Researcher: The target is Large polyvalent protein associated domain-containing protein, possibly a single domain of it: MKYEIYQLKEDTMEQVKLRFMASDQAAALGGIHRENYRLVYEGNVETRKDAQQTLDGLFRRFNIDRPEGFEGHSLSVSDIIYLADGESSGWWFCDAYGWKLLSGEEWGQT

The starting minibinder is: HLTPREKKVIRVTVKLGLAAAAYQNVVGIIEAIRNDGSLSEEEKARKVAKAKFKLVAYENGFRELLAEL

Predicted complex (target, then binder):
């Protein structure tokens, strides 16, 4: 399974202020927008029965044993992971507890 | 107007404050799990362990931010 890791840009103070915010806090500040994120890593991971288990494994890896090609900060709340699972690819927001699957409206399928 | 170093200190300080607030939010989530009467002790232990790993990430975030100064 292919995955991609996205982290907030730091080009504006508005972007900096979103760092570490849970999904409900981000919604209060205008929502989660693709334009505020940059791709920091691409990789492959073994498919698990549960996307949450796959994402938790990636969270541990990027906090304990980051790959040398990783140009971002340690994986944290407010980061986004894209999982490729065929026709139903998913964009997962790292929330304060667990992971939130983003809707097309939230992540801009436009 | 601020120097480049002063601007960097401000940005790092903002991120440190956000990390501290987020850390406390996760602490609050752990307390809520522990007090949830609808969960078995096994479910509580599993959920708490998952939430506690988020605290490791904030510890890493603090270290990385301090290293930028």
């Amino acid at each position: 399974m292919k995955y991609e890791i996205y982290q907030l840009k730091e080009d504006t103070m508005e972007q900096v202020k979103l760092r570490f915010m849970a999904s409900d806090q981000a919604a209060a500040l205008g929502g989660i927008h693709r334009e505020n994120y940059r791709l920091v890593y691409e990789g492959n991971v073994e498919t698990r029965k549960d996307a949450q288990q796959t994402l938790d494994g990636l969270f541990r890896r990027f906090n304990i044993d980051r790959p040398e090609g990783f140009e971002g900060h340690s994986l944290s709340v407010s980061d986004i992971i894209y999982l490729a699972d065929g026709e139903s690819s998913g964009w997962w927001f790292c929330d304060a507890y667990g992971w939130k699957l983003l809707s097309g409206e939230e992540w801009g399928q436009t | 107007h601020l120097t480049p170093r002063e601007k960097k200190v401000i940005r790092v300080t903002v991120k440190l404050g956000l990390a501290a607030a987020a850390y406390q939010n996760v602490v609050g989530i752990i307390e809520a799990i522990r007090n949830d009467g609808s969960l078995s002790e096994e479910e509580k232990a599993r959920k708490v362990a998952k939430a506690k790993f988020k605290l490791v990430a904030y510890e890493n975030g603090f270290r990385e931010l301090l290293a930028e100064l």

All structures and effects on binding here are computed, not measured.

Binder Leu18 touches target Lys17, binder Ile29 touches target Ala96 and Tyr97, and binder Lys50 meets target Asp56 and Tyr97. Is changing leucine 18 to aspartate, isoleucine 29 to tryptophan and lysine 50 to arginine bad news?

Modeller: Yes, predicted binding suffers greatly, and no reliable pose emerges. Added charge or bulk at nonpolar contacts may be responsible. The start remains the working design.

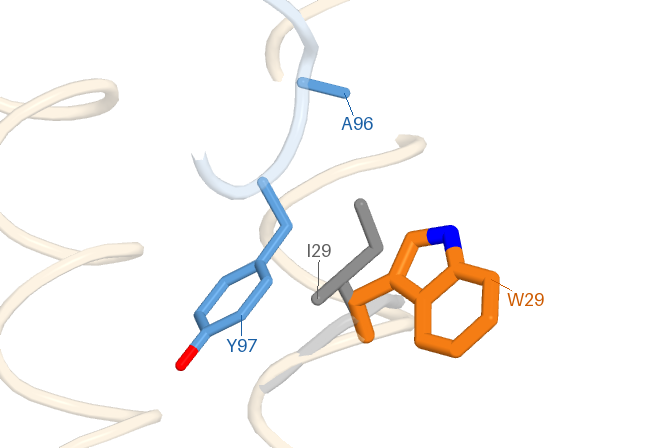
Isoleucine 29 to tryptophan, overlaid on the earlier pose, with the old side chain gray, the new orange, and target Ala96 and Tyr97 blue. In every panel, a dashed line is a polar contact in that particular model; a bond that most other predictions lack is treated as absent in the text.

Researcher: Binder Phe53 rests against target Phe59, Arg60 and Ile64. With phenylalanine 53 to leucine, is binding tighter or looser?

Modeller: Neither; the mutant is predicted to bind about as well and is not kept. Leucine loses target Ile64 but retains Phe59 and Arg60, which apparently suffices.

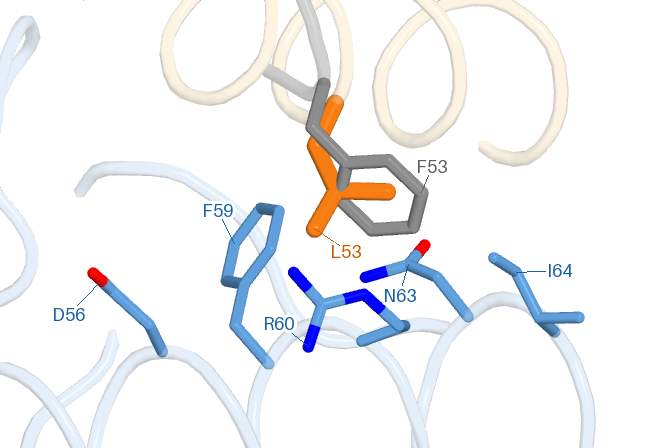
Phenylalanine 53 to leucine, with target Phe59, Arg60 and Ile64.

Researcher: Binder Leu18, Ala51 and Leu65 touch target Lys17, Tyr97 and Phe20, respectively. Does changing leucine 18 to phenylalanine, alanine 51 to arginine and leucine 65 to methionine raise binding?

Modeller: It doesn't; it sharply lowers predicted binding. The binder's placement is uncertain, so crowding by larger side chains is only a guess.

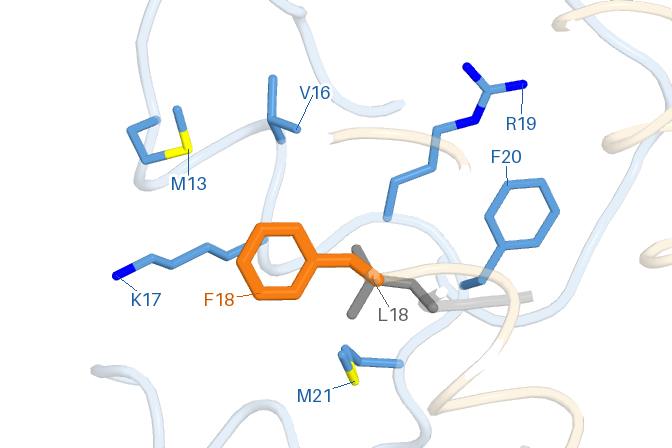
Leucine 18 to phenylalanine, with target Lys17, Phe20 and Met21.

Researcher: Binder Ala57 touches target Phe59, binder Tyr58 target Phe20 and Val77, and binder Leu65 that same Phe20. What's the effect of alanine 57 to valine, tyrosine 58 to arginine and leucine 65 to glutamine?

Modeller: Negative, by prediction. The pose shifts: valine adds target Arg60, Asn63 and Ile64, arginine hydrogen-bonds to target Asn63, Leu75 and Ser76, and glutamine meets target Arg66. These gains may not repay the nonpolar packing lost at 58 and 65.

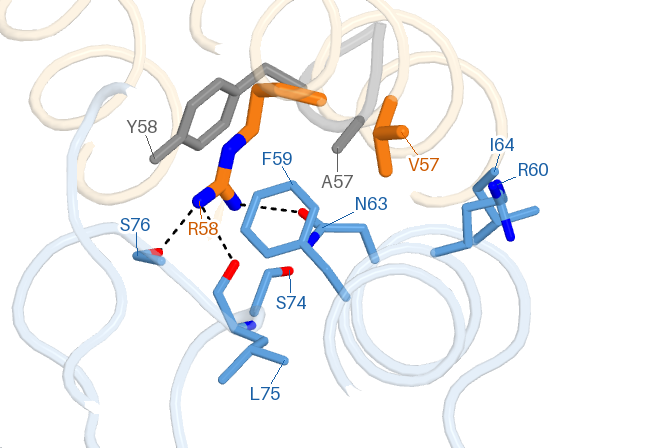
Alanine 57 to valine and tyrosine 58 to arginine, with target Phe59, Asn63 and Ser76, and the old binder overlaid on the new pose.

Researcher: Binder Arg11 grazes target Glu10, Met13 and Val16, while binder Leu18, Tyr58 and Glu64 engage target Lys17, Phe20 and Arg66, respectively. Characterise arginine 11 to alanine, leucine 18 to serine, tyrosine 58 to phenylalanine and glutamate 64 to serine.

Modeller: Severely impaired predicted binding, without a dependable pose. Removing the glutamate's salt bridge and the leucine's packing could both contribute.

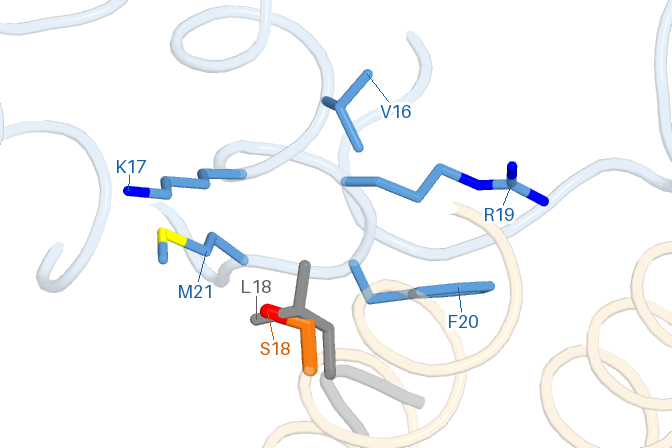
Leucine 18 to serine, overlaid on the earlier pose, with target Lys17 and Phe20.

Researcher: Binder Lys54 lies against target Phe59 and hydrogen-bonds to the target backbone at Asp95 and Gly98; binder Arg11 only skims the surface. Is arginine 11 to glutamine with lysine 54 to leucine bad news?

Modeller: No, good news: predicted binding rises, making this the working design. Glutamine settles against target Val16, and leucine keeps target Phe59 without the hydrogen bonds. Packing may compensate, though neither substitution is isolated.

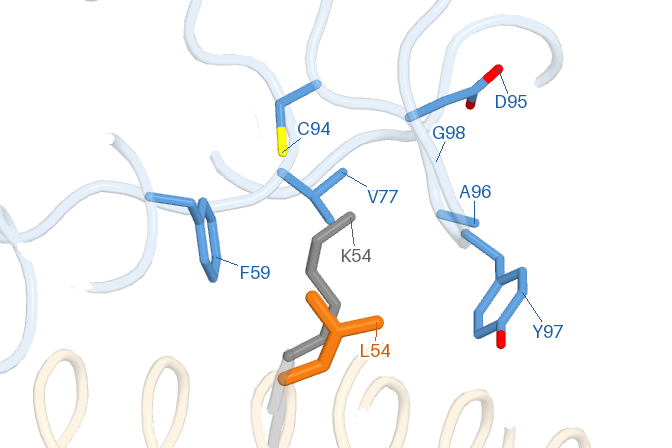
Lysine 54 to leucine, with target Phe59, Asp95 and Gly98.

Researcher: Binder Lys15 salt-bridges target Glu10, binder Asn25 brushes target Ala96, and binder Asn60 hydrogen-bonds to target Asn63. Do lysine 15 to methionine, asparagine 25 to isoleucine and asparagine 60 to tyrosine make binding tighter or looser?

Modeller: Far looser in the prediction, unfortunately. Lost polar pairings may explain it, but there is no trustworthy pose to check.

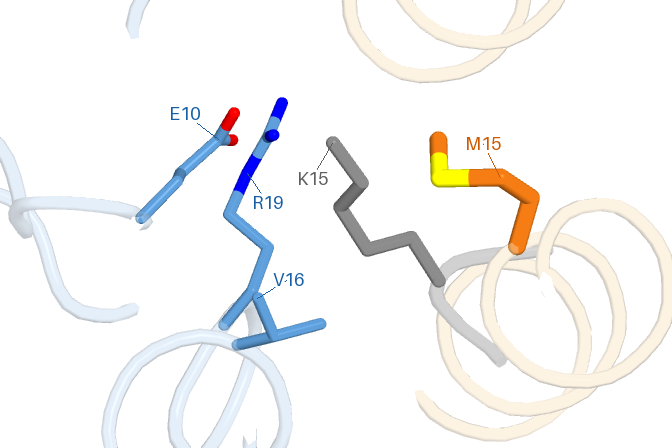
Lysine 15 to methionine, overlaid on the earlier pose, with target Glu10, Val16 and Arg19.

Researcher: Binder Phe53 now touches target Phe59, Arg60, Asn63 and Ile64. Say whether phenylalanine 53 to methionine raises binding.

Modeller: It does, as modelled, and is carried forward. Methionine keeps target Phe59, Arg60 and Ile64, while binder Leu54 gains target Tyr97. A flexible chain may fit better than the ring while reaching further than leucine.

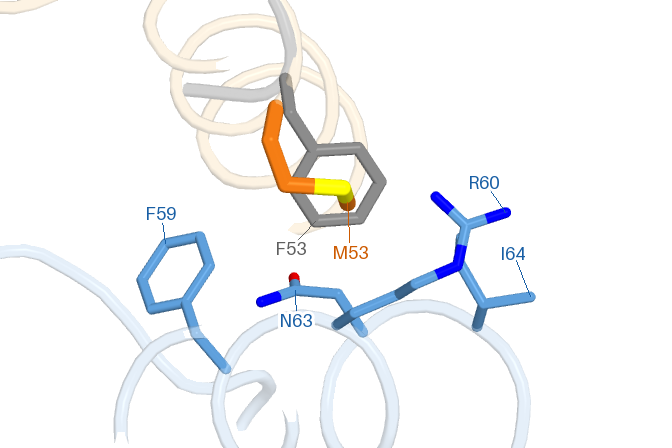
Phenylalanine 53 to methionine, with target Phe59, Arg60 and Ile64.

Researcher: Binder Gln11 touches target Val16, and binder Leu65 target Phe20. What's the effect of glutamine 11 to tryptophan with leucine 65 to phenylalanine?

Modeller: Strongly negative, as computed. Tryptophan moves to target Thr12 and Met13, and phenylalanine adds target Arg19. The rings may disturb their neighbours: binder Leu18 loses target Met21, and binder Glu68 nears the like-charged target Glu10.

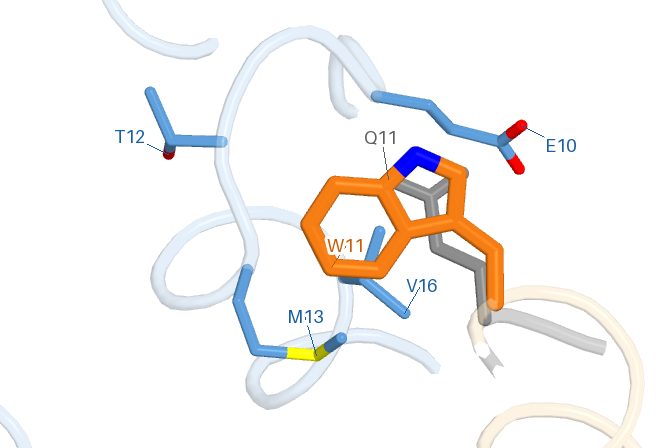
Glutamine 11 to tryptophan, with target Thr12, Met13 and Val16.

Researcher: Binder Gln11 touches target Val16, binder Met53 and Leu54 share target Phe59, and binder Tyr58 covers target Phe20 and Val77. Characterise glutamine 11 to arginine, methionine 53 to leucine, leucine 54 to arginine and tyrosine 58 to proline.

Modeller: Greatly impaired predicted binding, with no settled placement. Proline plausibly disrupts the binder's second helix.

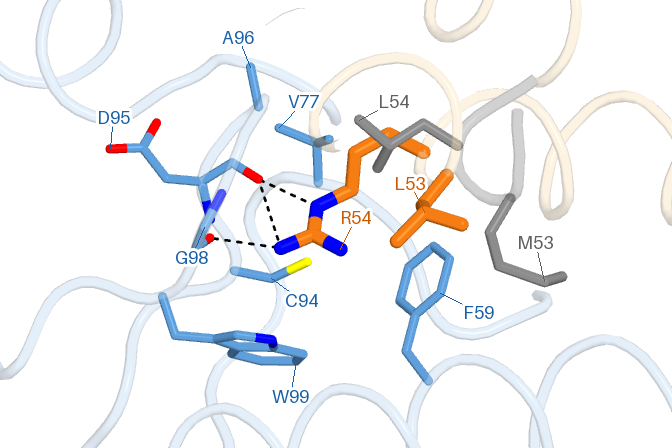
Leucine 54 to arginine and methionine 53 to leucine, with target Phe59, Cys94 and Asp95.

Researcher: Binder Ala57 sits against target Phe59, and binder Tyr58 against target Phe20 and Val77. Is alanine 57 to leucine with tyrosine 58 to arginine bad news?

Modeller: Yes, expected binding suffers badly, and the pose is unresolved. Bulk at 57 or charge against a nonpolar patch could be the cause.

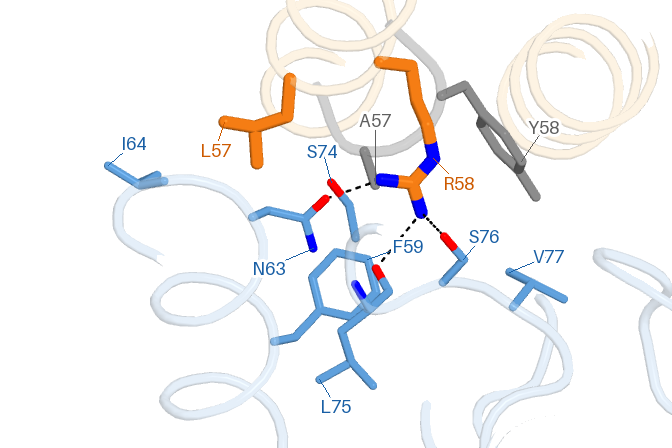
Tyrosine 58 to arginine and alanine 57 to leucine, with target Phe59, Ser76 and Val77.

Researcher: Binder Lys15 pairs with target Glu10 and touches target Val16 and Arg19. Does lysine 15 to glutamine tighten or loosen binding?

Modeller: Neither; predicted binding is similar, so lysine stays. Glutamine hydrogen-bonds to target Arg19 and the Val16 backbone. Those bonds and reduced repulsion from Arg19 may offset the lost salt bridge.

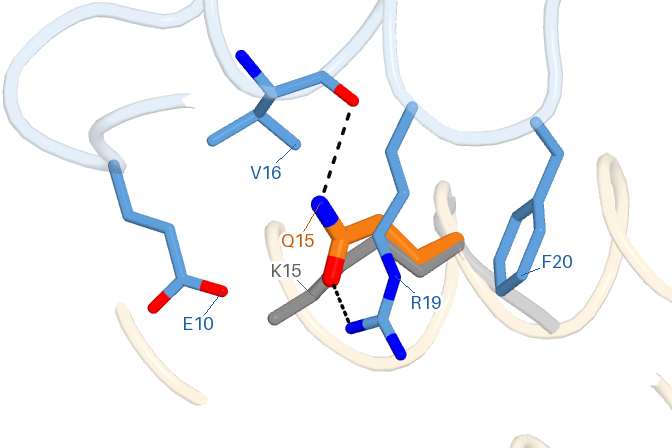
Lysine 15 to glutamine, with target Glu10, Val16 and Arg19.

Researcher: Binder Leu54 contacts target Phe59 and Tyr97. Does leucine 54 to arginine raise binding?

Modeller: It doesn't; modelled binding is about flat, so leucine stays. Arginine touches target Phe59 and Cys94 and bonds to the target backbone at Asp95 and Gly98, perhaps just repaying the cost of burying charge.

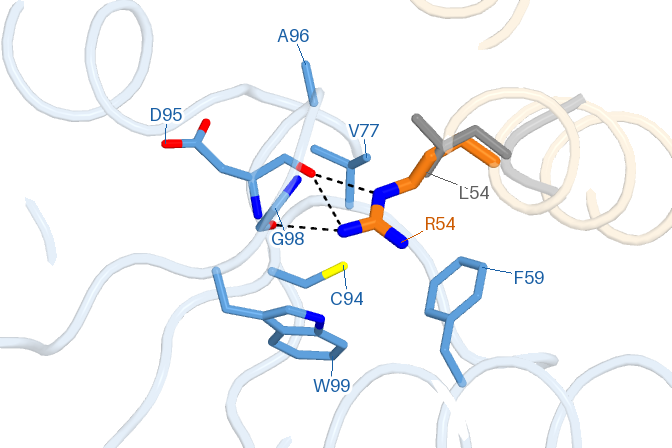
Leucine 54 to arginine, with target Phe59, Cys94, Asp95 and Gly98.

Researcher: Binder Leu18 touches target Lys17 and Met21, binder Tyr58 target Phe20 and Val77, and binder Asn60 target Asn63. What's the effect of leucine 18 to isoleucine, tyrosine 58 to glutamine and asparagine 60 to aspartate?

Modeller: Very negative, by prediction, with no convincing pose. Polarity at 58 or losing a hydrogen-bond donor at 60 might be responsible.

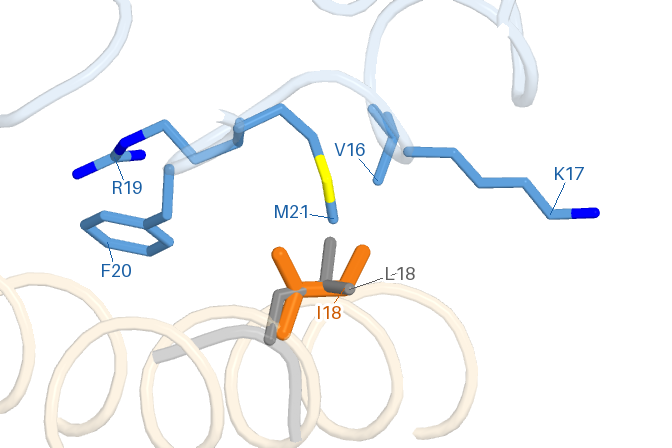
Leucine 18 to isoleucine, overlaid on the earlier pose, with target Lys17 and Met21.

Researcher: Binder Gln11 touches target Val16, binder Asn25 grazes target Ala96, and binder Leu54 and Tyr58 together cover target Phe59, Tyr97, Phe20 and Val77. Characterise glutamine 11 to arginine, asparagine 25 to arginine, leucine 54 to arginine and tyrosine 58 to leucine.

Modeller: Improved predicted binding; all four enter the working design. Binder Arg25 salt-bridges target Asp24 and hydrogen-bonds to target Gln25. Binder Arg54 makes its backbone bonds, binder Leu58 keeps target Phe20, and binder Arg11 hardly makes contact. The new salt bridge may help, but only the substitution at 54 has a single mutant, and that one is neutral.

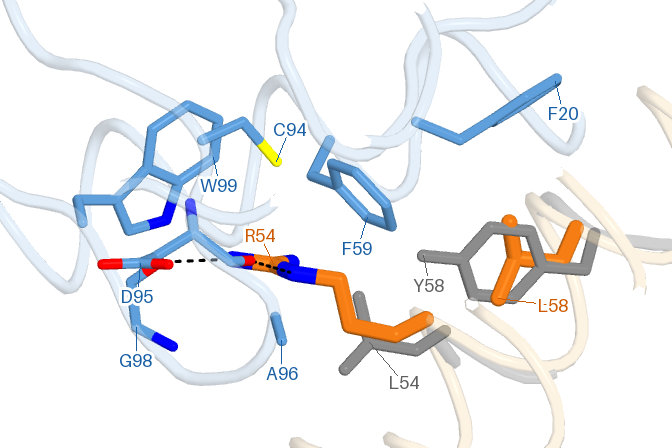
Leucine 54 to arginine and tyrosine 58 to leucine, with target Phe20, Phe59 and Asp95.

Researcher: Binder Lys15 and Lys50 salt-bridge target Glu10 and Asp56, respectively, and binder Leu18 touches target Lys17 and Phe20. Is binding tighter or looser with lysine 15 to glutamine, leucine 18 to valine and lysine 50 to histidine?

Modeller: Tighter, as predicted, and this becomes the working design. Glutamine bonds to the target's Val16 backbone, valine meets target Phe20 and Met21, and histidine bonds to target Asp56 and the Gly98 backbone. Binder Arg11 takes over the bridge to target Glu10, which may make the lysine at 15 dispensable.

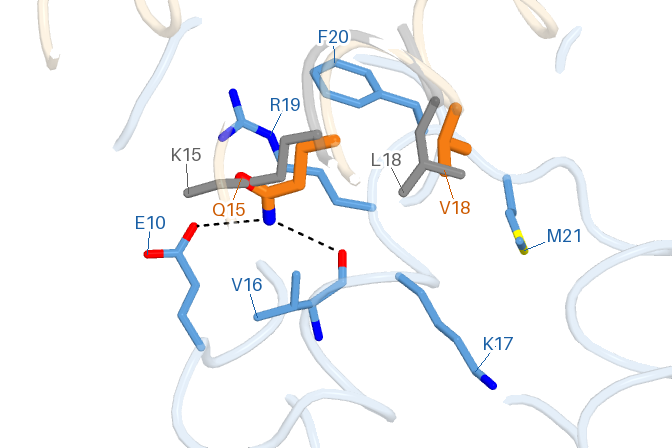
Lysine 15 to glutamine and leucine 18 to valine, with target Val16, Phe20 and Met21.

Researcher: Besides bonding to target Asp56 and Gly98, binder His50 leans on target Tyr97. Say whether histidine 50 to tyrosine raises binding.

Modeller: It doesn't; computed binding is roughly level, so histidine stays. Tyrosine keeps the same partners, suggesting that either polar ring serves.

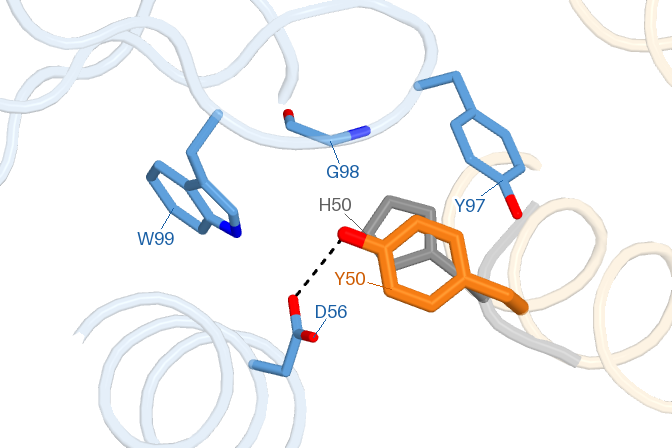
Histidine 50 to tyrosine, with target Asp56, Tyr97 and Gly98.

Researcher: Binder Ile10 brushes target Met13, binder Val18 and Leu58 share target Phe20, and binder Glu64 bonds to target Arg66 and Ser74. What's the effect of isoleucine 10 to alanine, valine 18 to isoleucine, leucine 58 to methionine and glutamate 64 to lysine?

Modeller: Heavily negative, in the prediction. Isoleucine and methionine retain target Phe20, but alanine and lysine find no stable partner. The charge reversal beside target Arg66 is the likeliest cause, though it is not isolated.

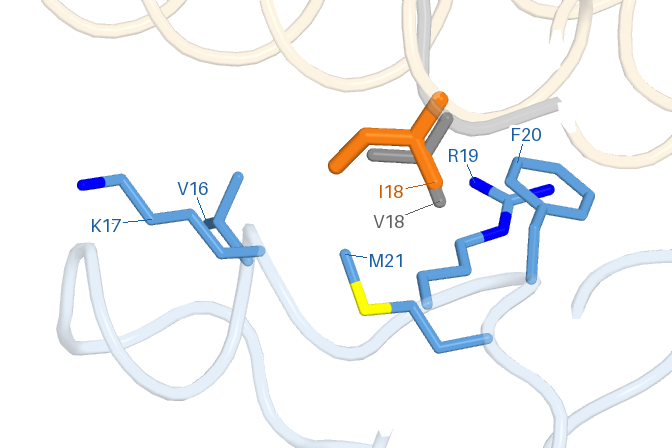
Valine 18 to isoleucine, with target Lys17, Phe20 and Met21.

Researcher: Binder Ile29 and His50 share target Tyr97, and binder Arg54 and Ala57 share target Phe59. Characterise isoleucine 29 to arginine, histidine 50 to tyrosine, arginine 54 to valine and alanine 57 to phenylalanine.

Modeller: Impaired binding, as modelled. Arginine and tyrosine keep target Tyr97, valine forfeits the backbone bonds from 54, and phenylalanine spreads over target Phe59, Arg60, Asn63 and Ile64. The rings may displace their neighbours, since binder Lys47 and Ala51 lose target Tyr97 and binder Met53 loses target Ile64.

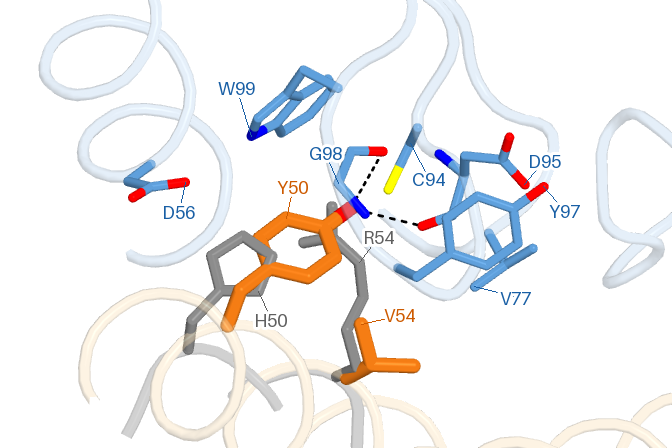
Histidine 50 to tyrosine and arginine 54 to valine, with target Asp95, Tyr97 and Gly98.

Researcher: Which design is best overall?

Modeller: The working design, with a confidently modelled interface and far better predicted binding than the start. It differs by Gln15, Val18, Arg25, His50, Met53, Arg54 and Leu58: HLTPREKKVIRVTVQLGVAAAAYQRVVGIIEAIRNDGSLSEEEKARKVAHAKMRLVALENGFRELLAEL

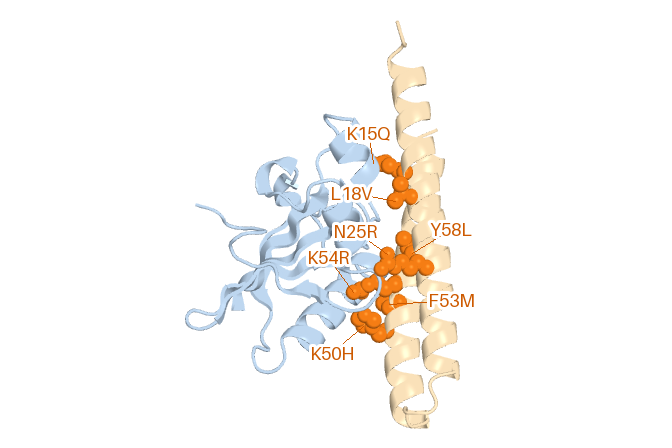
The final complex, with the target pale blue, the binder pale orange and side chains that differ from the start as orange spheres.

Researcher: What does this target want from a binder?

Modeller: The predictions favor moderately sized nonpolar side chains at binder 18, 58 and 65 around target Phe20, methionine at 53 and alanine at 57 against target Phe59, and isoleucine at 29 and alanine at 51 against target Tyr97. Binder 54 accepts leucine for packing or arginine for added backbone bonds.

Around that core they favor matched polar partners: binder Arg11, Arg25 and Glu64 opposite target Glu10, Asp24 and Arg66, and hydrogen bonds from binder Gln15, Asn60 and a polar ring at 50.

They disfavor polar residues or proline at binder 58, polar residues at 18, extra bulk at 51 or 57, large rings at 11 or 65, and losing the acid at 64. Those warnings come from combined substitutions, so individual blame remains an inference.